# What a KIX Domain Asks of a Small Helical Binder

One proline stands apart at this site: it is the only contact residue in a loop, while all the others lie on helices. It belongs to the KIX domain-containing protein of the moth *Pectinophora gossypiella*, and the sequence shown may be one domain of that protein. KIX domains are best known for binding short helical segments of transcription activators.

Target: MSGHIQSTELKHWHETVPNELRQHLVHTIVQSIIPGTQKATLIEPRLQNVVNFARSIEEDYYAASSSRSEYYRCIADKVYQFVKEMENIREGCRNQDIYEDITDRLARL

Starting binder: MKISKALIEFYKEFVEEAKERLKNGEITEGDKYLIKFMVKQLRDDRDDEDFKDEVEELIEKFAEILREAEN

The predicted pose of the binder on its target:
């Protein structure tokens, strides 16, 4: 009975989540805020706040979740919230195109 | 991007969980967005010769889930 013991591994589910998936989920959160974001956005100074914000969200869920399933559900729910909030922002404030304000607003959700 | 065995096993498990939620009417809009991003990632990596067959199978399974969830 080794390698699959769930009862003793509060953090062992981390071993089943490859770093590649974590990076993918951070980028998914970024894209939920800025649709169509591509490779060049990682070096854009105006988007560093969004990238760092998305990373901190993923890190919080990774640390706080009790299971891999809880981790995904939390991220999926947050992605949905951000997609919908960004749709509302763009429809309500069509002349507003600033990303630094966005992370403060999204953090209050 | 590199695909690992751990990532493939994760996707297989996620597909089975998503299929069950779909049958129970429990697929959320967040689930659909997450699946769409996973499919995009898998398509970008589909030429990985170590896992090519598994990647193609996963893409098809995720696409089927999305088709049923959106109808």
């Amino acid at each position: 009975m080794s390698g699959h013991i769930q009862s003793t591994e509060l953090k062992h589910w981390h071993e089943t989540v490859p770093n590649e998936l974590r990076q993918h989920l951070v980028h998914t959160i970024v894209q939920s805020i800025i649709p169509g974001t591509q490779k060049a956005t990682l070096i854009e100074p105006r988007l560093q706040n969004v990238v760092n914000f998305a990373r901190s969200i993923e890190e919080d869920y990774y640390a706080a979740s009790s299971s891999r399933s809880e981790y995904y559900r939390c991220i999926a729910d947050k992605v949905y919230q951000f997609v919908k909030e960004m749709e509302n922002i763009r429809e309500g404030c069509r002349n507003q195109d600033i990303y630094e304000d966005i992370t403060d607003r999204l953090a209050r959700l | 991007m590199k695909i690992s065995k751990a990532l493939i096993e994760f996707y297989k498990e996620f597909v089975e969980e998503a299929k069950e939620r779909l049958k129970n009417g429990e697929i959320t809009e967040g689930d659909k967005y997450l699946i769409k991003f996973m499919v995009k990632q898998l398509r970008d990596d589909r030429d990985d010769e170590d896992f090519k067959d598994e990647v193609e199978e996963l893409i098809e399974k995720f696409a089927e889930i999305l088709r049923e969830a959106e109808n």

That proline is Pro18. Around it the target offers greasy residues such as Leu21 and Val79, the aromatic rings of Tyr72 and Tyr80, and the positive charges of Arg68 and Arg73. The 71-residue minibinder meets them with its helices 1 and 2.

All structures and binding outcomes here are computed, not measured, and whether any of these designs really binds is unknown. The starting binder is the first "current lead". Each mutant alters the current lead and replaces it only if predicted binding improves.

## Phe37Tyr

If Phe37Tyr were adopted, would it be worth keeping for binding purposes? No, predicted binding declines with it, and the starting design remains the current lead. Phe37, on the binder's helix 2, rests against the target's Thr28, Gln31 and Val79. Tyr37 keeps the first two and hydrogen-bonds to the backbone of Gln31, but loses Val79. The added polar hydroxyl probably suits this partly greasy spot less well than a plain ring.

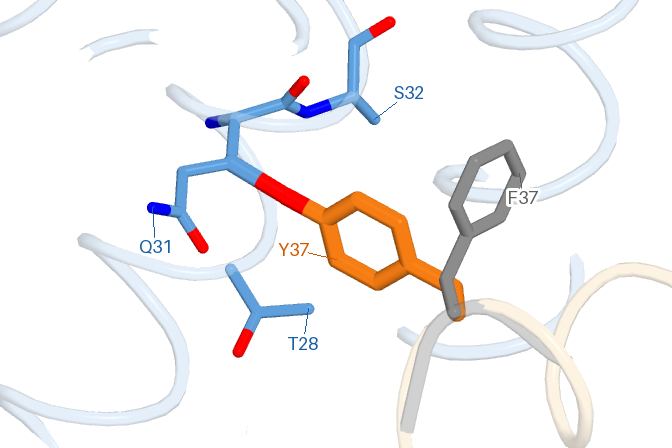
Close-up of Phe37Tyr with the target's Thr28, Gln31 and Ser32 in blue, the old side chain in gray and the new one in orange, the old binder laid onto the new pose. The close-ups each come from a single predicted structure, whose polar contacts are dashed; only those that persist from model to model count as bonds in the text.

## Phe10Tyr/Glu13Asp/Glu17Val

Does Phe10Tyr/Glu13Asp/Glu17Val improve binding, or is it a liability? It's a liability: predicted binding drops, and the current lead stands. All three positions are on helix 1. Tyr10 keeps the target's Leu21 but trades Arg68 for Tyr72. Asp13 keeps Glu13's salt bridge with Arg68 and adds a hydrogen bond to Tyr72. Val17 grazes Ser69 and Tyr72, where Glu17 had no steady partner. These contacts don't explain the decline, and the trio can't be separated.

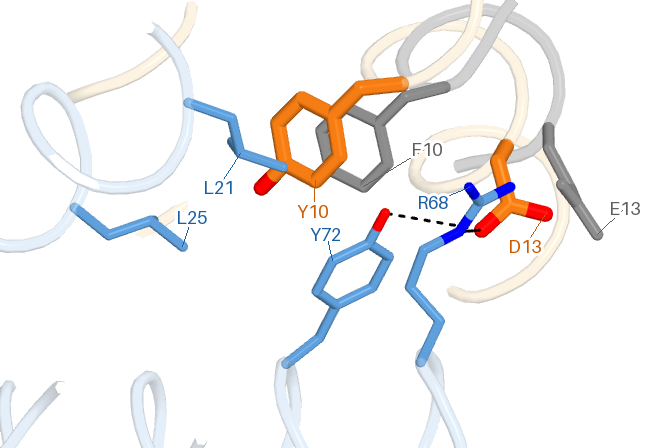
Close-up of Phe10Tyr and Glu13Asp with the target's Leu21, Leu25, Arg68 and Tyr72.

## Glu29Tyr/Phe37Tyr/Gln41Thr

Does Glu29Tyr/Phe37Tyr/Gln41Thr leave binding unchanged? No, predicted binding goes down, and by a wide margin, so the current lead stays. On helix 2 of the lead, Glu29 lies against the target's Tyr80, Phe37 against Thr28, Gln31 and Val79, and Gln41 against His24. The mutant's placement is too uncertain to read new contacts. Phe37Tyr alone is already predicted to weaken binding, so it may contribute, but the shares are unknown.

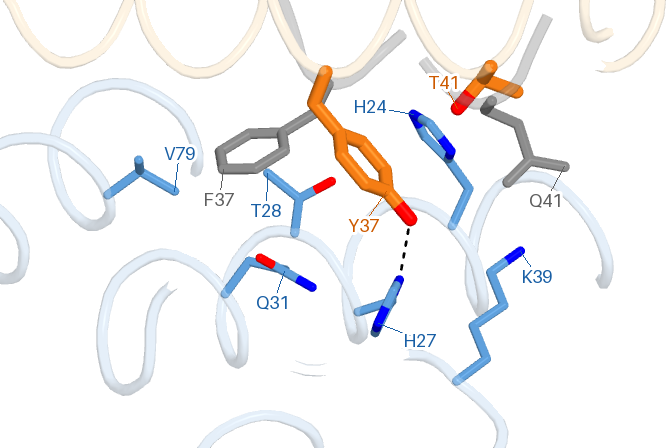
Close-up of Phe37Tyr and Gln41Thr with the target's His24, His27, Thr28, Gln31, Lys39 and Val79.

## Glu29Arg

If Glu29Arg were adopted, would it be worth keeping for binding purposes? Not especially; predicted binding barely changes, and the current lead is kept. On helix 2, Arg29 leans against the target's Tyr80 just as Glu29 does. Elsewhere, the binder's Met1 reaches His24, and Gln41 hydrogen-bonds to that residue's backbone. Tyr80 is neutral, which may be why a long, flexible side chain of either charge is tolerated.

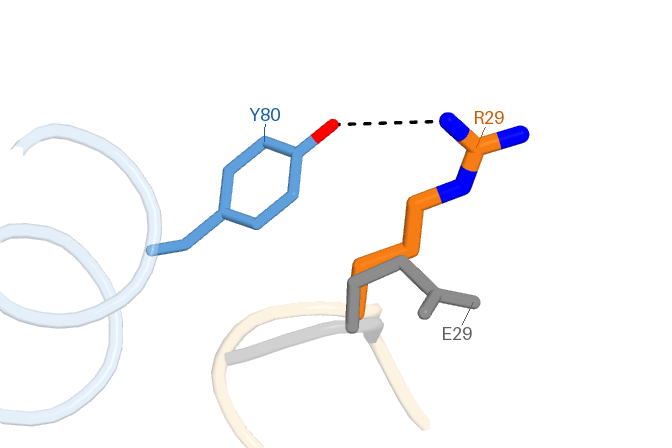
Close-up of Glu29Arg with the target's Tyr80.

## Lys2Thr/Glu13Lys/Lys40Ser

Does Lys2Thr/Glu13Lys/Lys40Ser improve binding, or is it a liability? It's a liability, and a large one by prediction; the current lead is unchanged. Lys2, in a loop, has no steady target contact, and Lys40, on helix 2, only grazes Gln31. Glu13, on helix 1, holds a salt bridge with the target's Arg68. The mutant has no dependable placement. Lys13 would bring a positive charge towards Arg68, a plausible cost, though the trio doesn't isolate it.

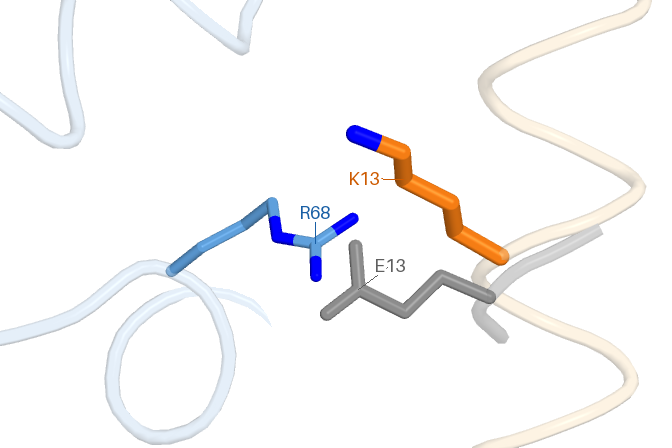
Close-up of Glu13Lys with the target's Arg68.

## Leu7Phe

Does Leu7Phe leave binding unchanged? No, predicted binding goes down, and the current lead holds. Leu7, on helix 1, sits against the target's Leu21. Where Phe7 would go is unclear in the model, so its contacts can't be compared. The larger ring may simply be too bulky here.

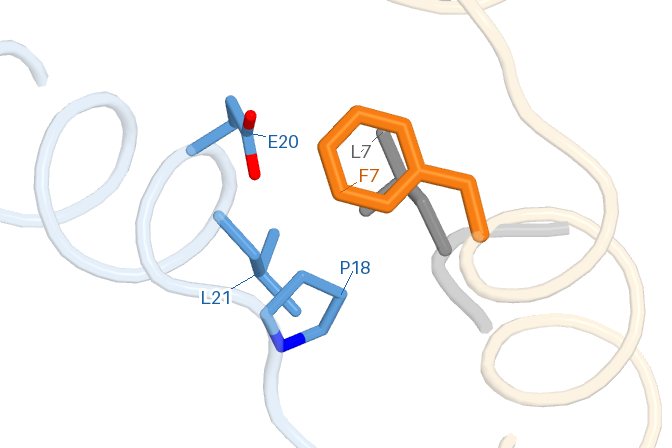
Close-up of Leu7Phe with the target's Pro18, Glu20 and Leu21.

## Leu7Val/Tyr11Asp/Tyr33His

If Leu7Val/Tyr11Asp/Tyr33His were adopted, would it be worth keeping for binding purposes? No, predicted binding declines steeply with it, and the current lead stays. On helix 1, Leu7 meets the target's Leu21 and Tyr11 skims His24; on helix 2, Tyr33 covers Tyr80 and Val83. The mutant's pose is unreliable. Together the mutations shrink or polarize greasy and aromatic side chains, which may explain the drop, but not which one matters most.

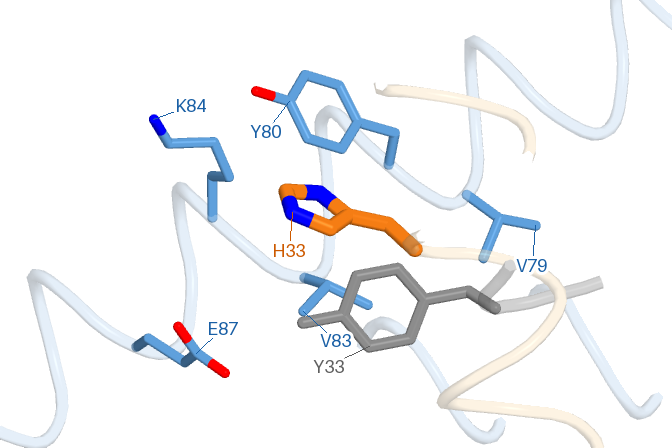
Close-up of Tyr33His with the target's Val79, Tyr80, Val83, Lys84 and Glu87.

## Glu29Tyr

Does Glu29Tyr improve binding, or is it a liability? It's a liability: predicted binding falls, and the current lead remains. Tyr29, on helix 2, touches the target's Tyr80 just as Glu29 does, so the contacts don't explain the result. Losing the negative charge is an unlikely reason, since Arg29 is predicted to do about as well as Glu29. A bulky ring may suit this spot less than a flexible chain.

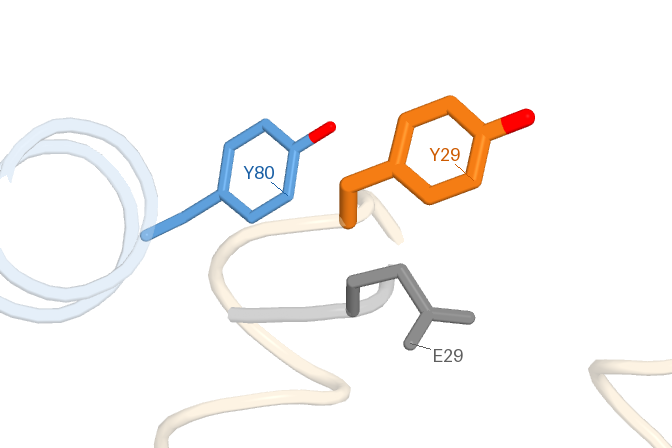
Close-up of Glu29Tyr with the target's Tyr80.

## Ala6Leu/Phe10Met/Gln41Ser

Does Ala6Leu/Phe10Met/Gln41Ser leave binding unchanged? No, predicted binding goes down, and the current lead is retained. On helix 1, Leu6 stays against the target's Pro18 as Ala6 did, while Met10 keeps Leu21 but exchanges Arg68 for Pro18. On helix 2, Ser41 only brushes His24, which Gln41 covered more fully. Met1 gains the target's Lys39. The lost ring at 10 and the shorter side chain at 41 may both matter, but the trio can't say.

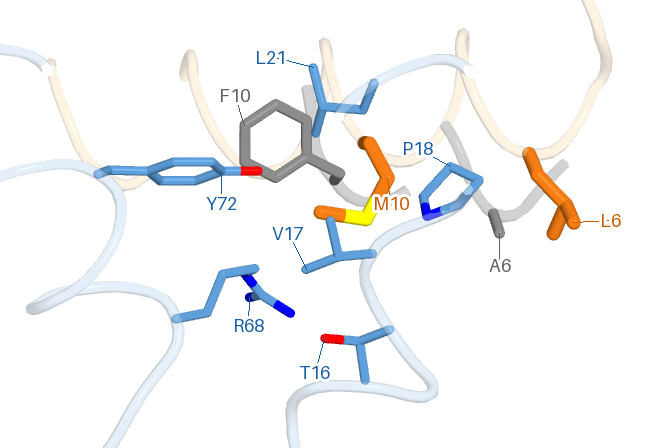
Close-up of Phe10Met and Ala6Leu with the target's Thr16, Val17, Pro18, Leu21, Arg68 and Tyr72.

## Arg21Glu/Leu34Lys/Met38Phe

If Arg21Glu/Leu34Lys/Met38Phe were adopted, would it be worth keeping for binding purposes? No, predicted binding declines with it, and the current lead stays. Glu21, on helix 1, removes Arg21's like charge near the target's Arg73 but finds no steady partner. On helix 2, Lys34 gives up Thr28, keeps Ala76, and gains Tyr80 and a salt bridge with Asp77; Phe38 grazes Thr28 and Ala76 instead of His24. The binder also shifts: Phe10 swaps Arg68 for Leu25, Phe14 loses Tyr72, Glu29 loses Tyr80, and Met1 gains His24 and His27. The lost contacts probably outweigh the new salt bridge.

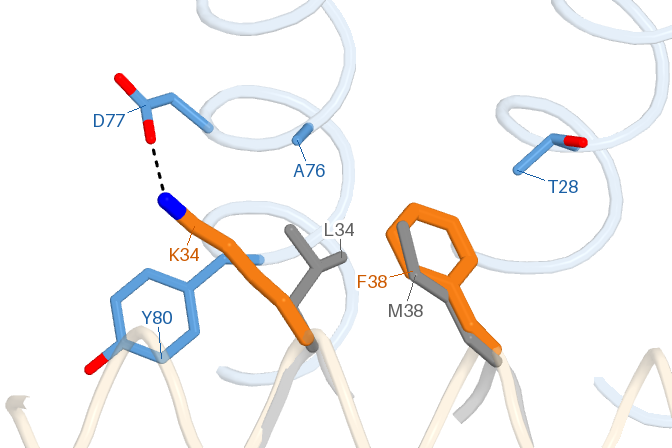
Close-up of Leu34Lys and Met38Phe with the target's Thr28, Ala76, Asp77 and Tyr80, the old binder laid onto the new pose.

## Phe10Leu

Does Phe10Leu improve binding, or is it a liability? It's a liability: predicted binding drops, and the current lead stands. Phe10, on helix 1, lies against the target's Leu21 and Arg68. Leu10 has no well-defined placement. Leucine is greasy too, so the missing aromatic ring is the likelier cost.

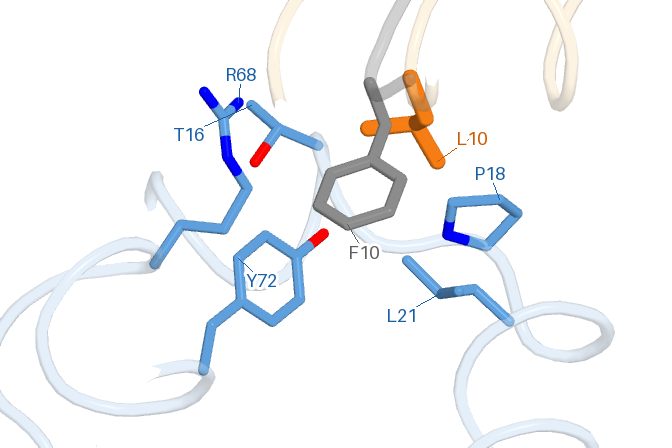
Close-up of Phe10Leu with the target's Thr16, Pro18, Leu21, Arg68 and Tyr72.

## Asp31Glu

Does Asp31Glu leave binding unchanged? No, predicted binding goes up, and this mutant becomes the current lead. On helix 2, Glu31 only grazes the target's Ala76, exactly as Asp31 did. Elsewhere, the binder's Arg21 no longer sits close to Arg73, which may ease some repulsion. The contacts at position 31 itself don't explain the gain.

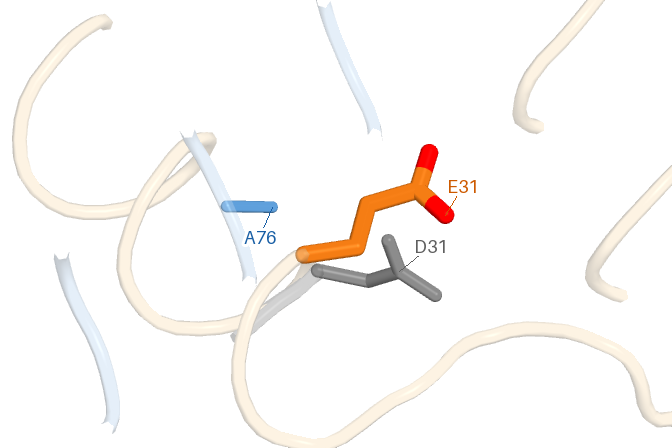
Close-up of Asp31Glu with the target's Ala76.

## Glu13Asp

If Glu13Asp were adopted, would it be worth keeping for binding purposes? No, predicted binding declines sharply with it, and the current lead, with Glu31, stays. Glu13's salt bridge with the target's Arg68 disappears, and Asp13 merely grazes that residue. Aspartate's shorter reach is the likely reason, although Asp13 did keep the bridge in the earlier triple mutant.

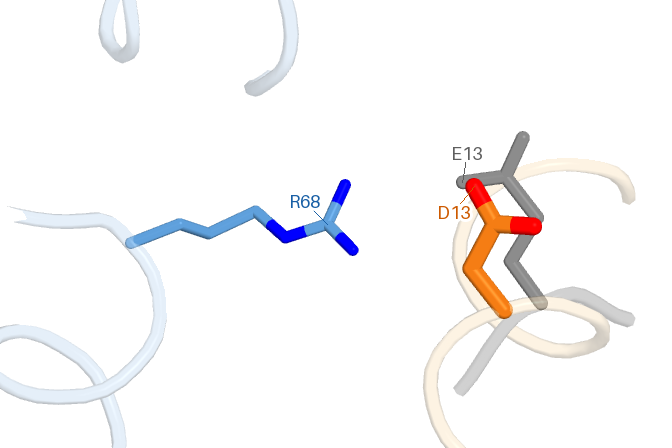
Close-up of Glu13Asp with the target's Arg68.

## Ala6Val/Phe10Tyr/Glu17Val

Does Ala6Val/Phe10Tyr/Glu17Val improve binding, or is it a liability? It improves predicted binding, and all three mutations join Glu31 in the new current lead. On helix 1, Val6 extends Ala6's contact with the target's Pro18 to Glu20 and Leu21. Tyr10 releases Pro18 and Arg68, keeps Leu21, and adds His24, Leu25 and Tyr72. Val17 swaps Glu17's salt bridge with Arg68 for contact with Ser69.

The pose shifts too. Glu13 gains a hydrogen bond to Tyr72, and the binder's Thr28 gains one to Asp77, while Leu7 leaves Leu21, Tyr11 loses a hydrogen bond to His24, and Met1 leaves Gln23. Arg21 is again close to Arg73. Broader contact by Val6 and Tyr10 may explain the gain, but no single mutation can claim it.

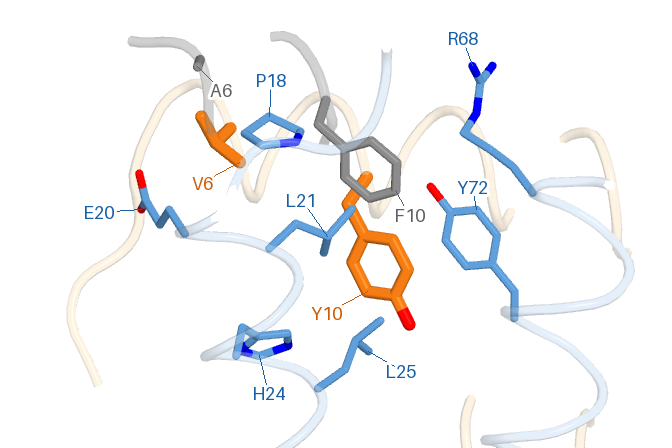
Close-up of Phe10Tyr and Ala6Val with the target's Pro18, Glu20, Leu21, His24, Leu25, Arg68 and Tyr72.

## Phe14Leu/Glu31Leu/Tyr33Met

Does Phe14Leu/Glu31Leu/Tyr33Met leave binding unchanged? No, predicted binding goes down, and heavily, so the current lead stays. Phe14, on helix 1, lies against the target's Tyr72. On helix 2, Glu31 now rests on Arg73, and Tyr33 covers Val79, Tyr80 and Val83. The mutant has no trustworthy pose. Two aromatic rings and a negative charge near Arg73 vanish together, a plausible combined cost that can't be divided.

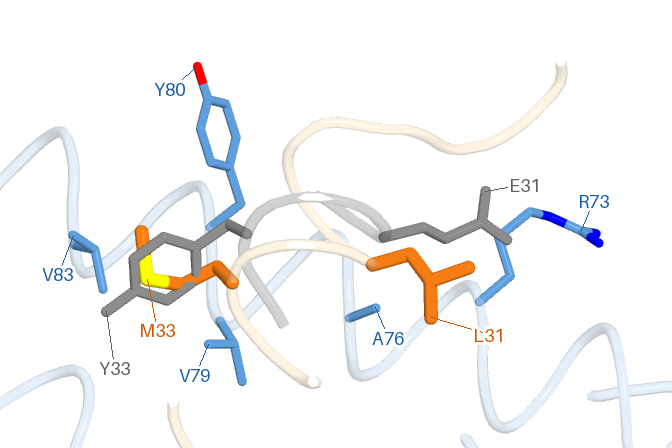
Close-up of Tyr33Met and Glu31Leu with the target's Arg73, Ala76, Val79, Tyr80 and Val83.

## Arg21Tyr

If Arg21Tyr were adopted, would it be worth keeping for binding purposes? Yes, predicted binding improves with it, and it enters the current lead. Arg21, on helix 1, held its positive charge close to the target's Arg73; Tyr21 lays a neutral ring against that residue instead. Glu26's backbone now hydrogen-bonds to Arg73, and Glu31 forms a salt bridge with it. Relief from like-charge repulsion, plus the new ring contact, is the likely reason.

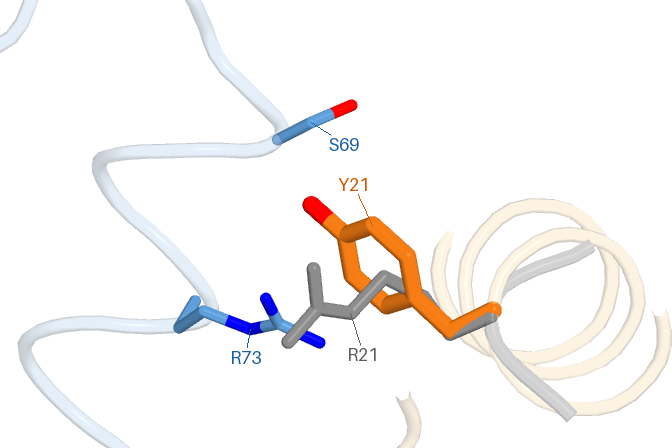
Close-up of Arg21Tyr with the target's Ser69 and Arg73.

## Glu29Lys

Does Glu29Lys improve binding, or is it a liability? Neither; it's predicted to be neutral, and the current lead is kept. Lys29, on helix 2, rests on the target's Tyr80 as Glu29 does. As with Arg29, a long, flexible side chain appears to serve whichever charge it carries.

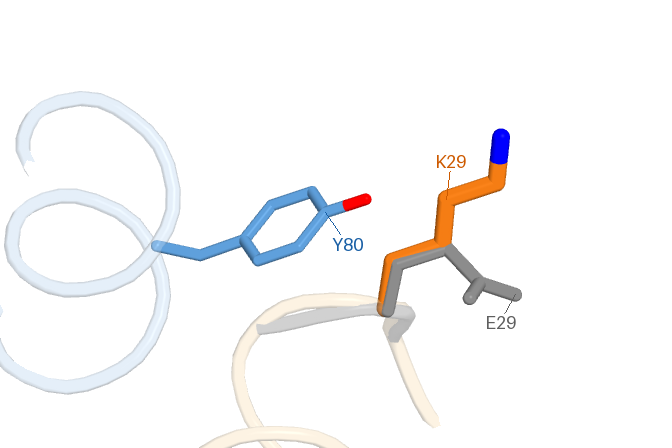
Close-up of Glu29Lys with the target's Tyr80.

## The best design

The overall best is the lead carrying Ala6Val, Phe10Tyr, Glu17Val, Arg21Tyr and Asp31Glu. Its predicted binding is far better than the starting design's.

Final binder: MKISKVLIEYYKEFVEVAKEYLKNGEITEGEKYLIKFMVKQLRDDRDDEDFKDEVEELIEKFAEILREAEN

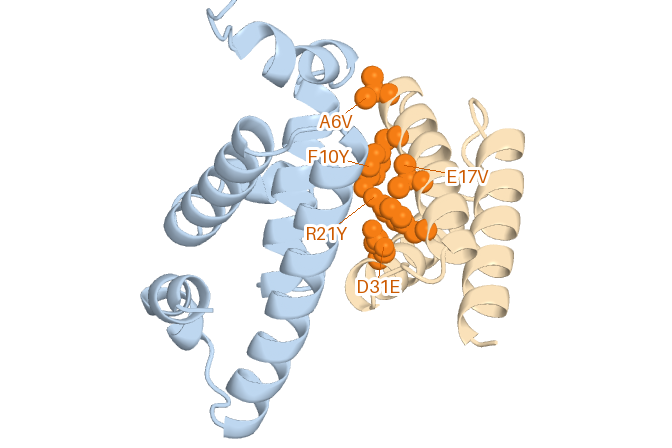
The whole final complex, target in pale blue and binder in pale orange, with the side chains that differ from the start as orange spheres.

## What this target wants from a binder

On helix 1, the predictions favor an aromatic ring at position 10, facing the target's Leu21: leucine there is predicted to be weaker, and tyrosine appears in the best design, though its own share is untested. They favor glutamate at 13, long enough to pair with Arg68, and leucine rather than phenylalanine at 7. Valine at 6 and 17 is supported only as part of a group.

Near the target's Arg73, the predictions favor a neutral aromatic ring at 21 over a positive charge, and glutamate over aspartate at 31.

On helix 2, they favor phenylalanine at 37, without an added hydroxyl. Position 29, beside Tyr80, accepts glutamate, arginine or lysine about equally, but tyrosine less well. Replacing Phe14, Tyr33, Leu34 or Gln41 came only in groups predicted to bind worse, so keeping them is the cautious choice, not a proven need.

What to avoid, then, is a positive charge facing Arg73, a shortened acid at 13, and the loss of the ring at 10.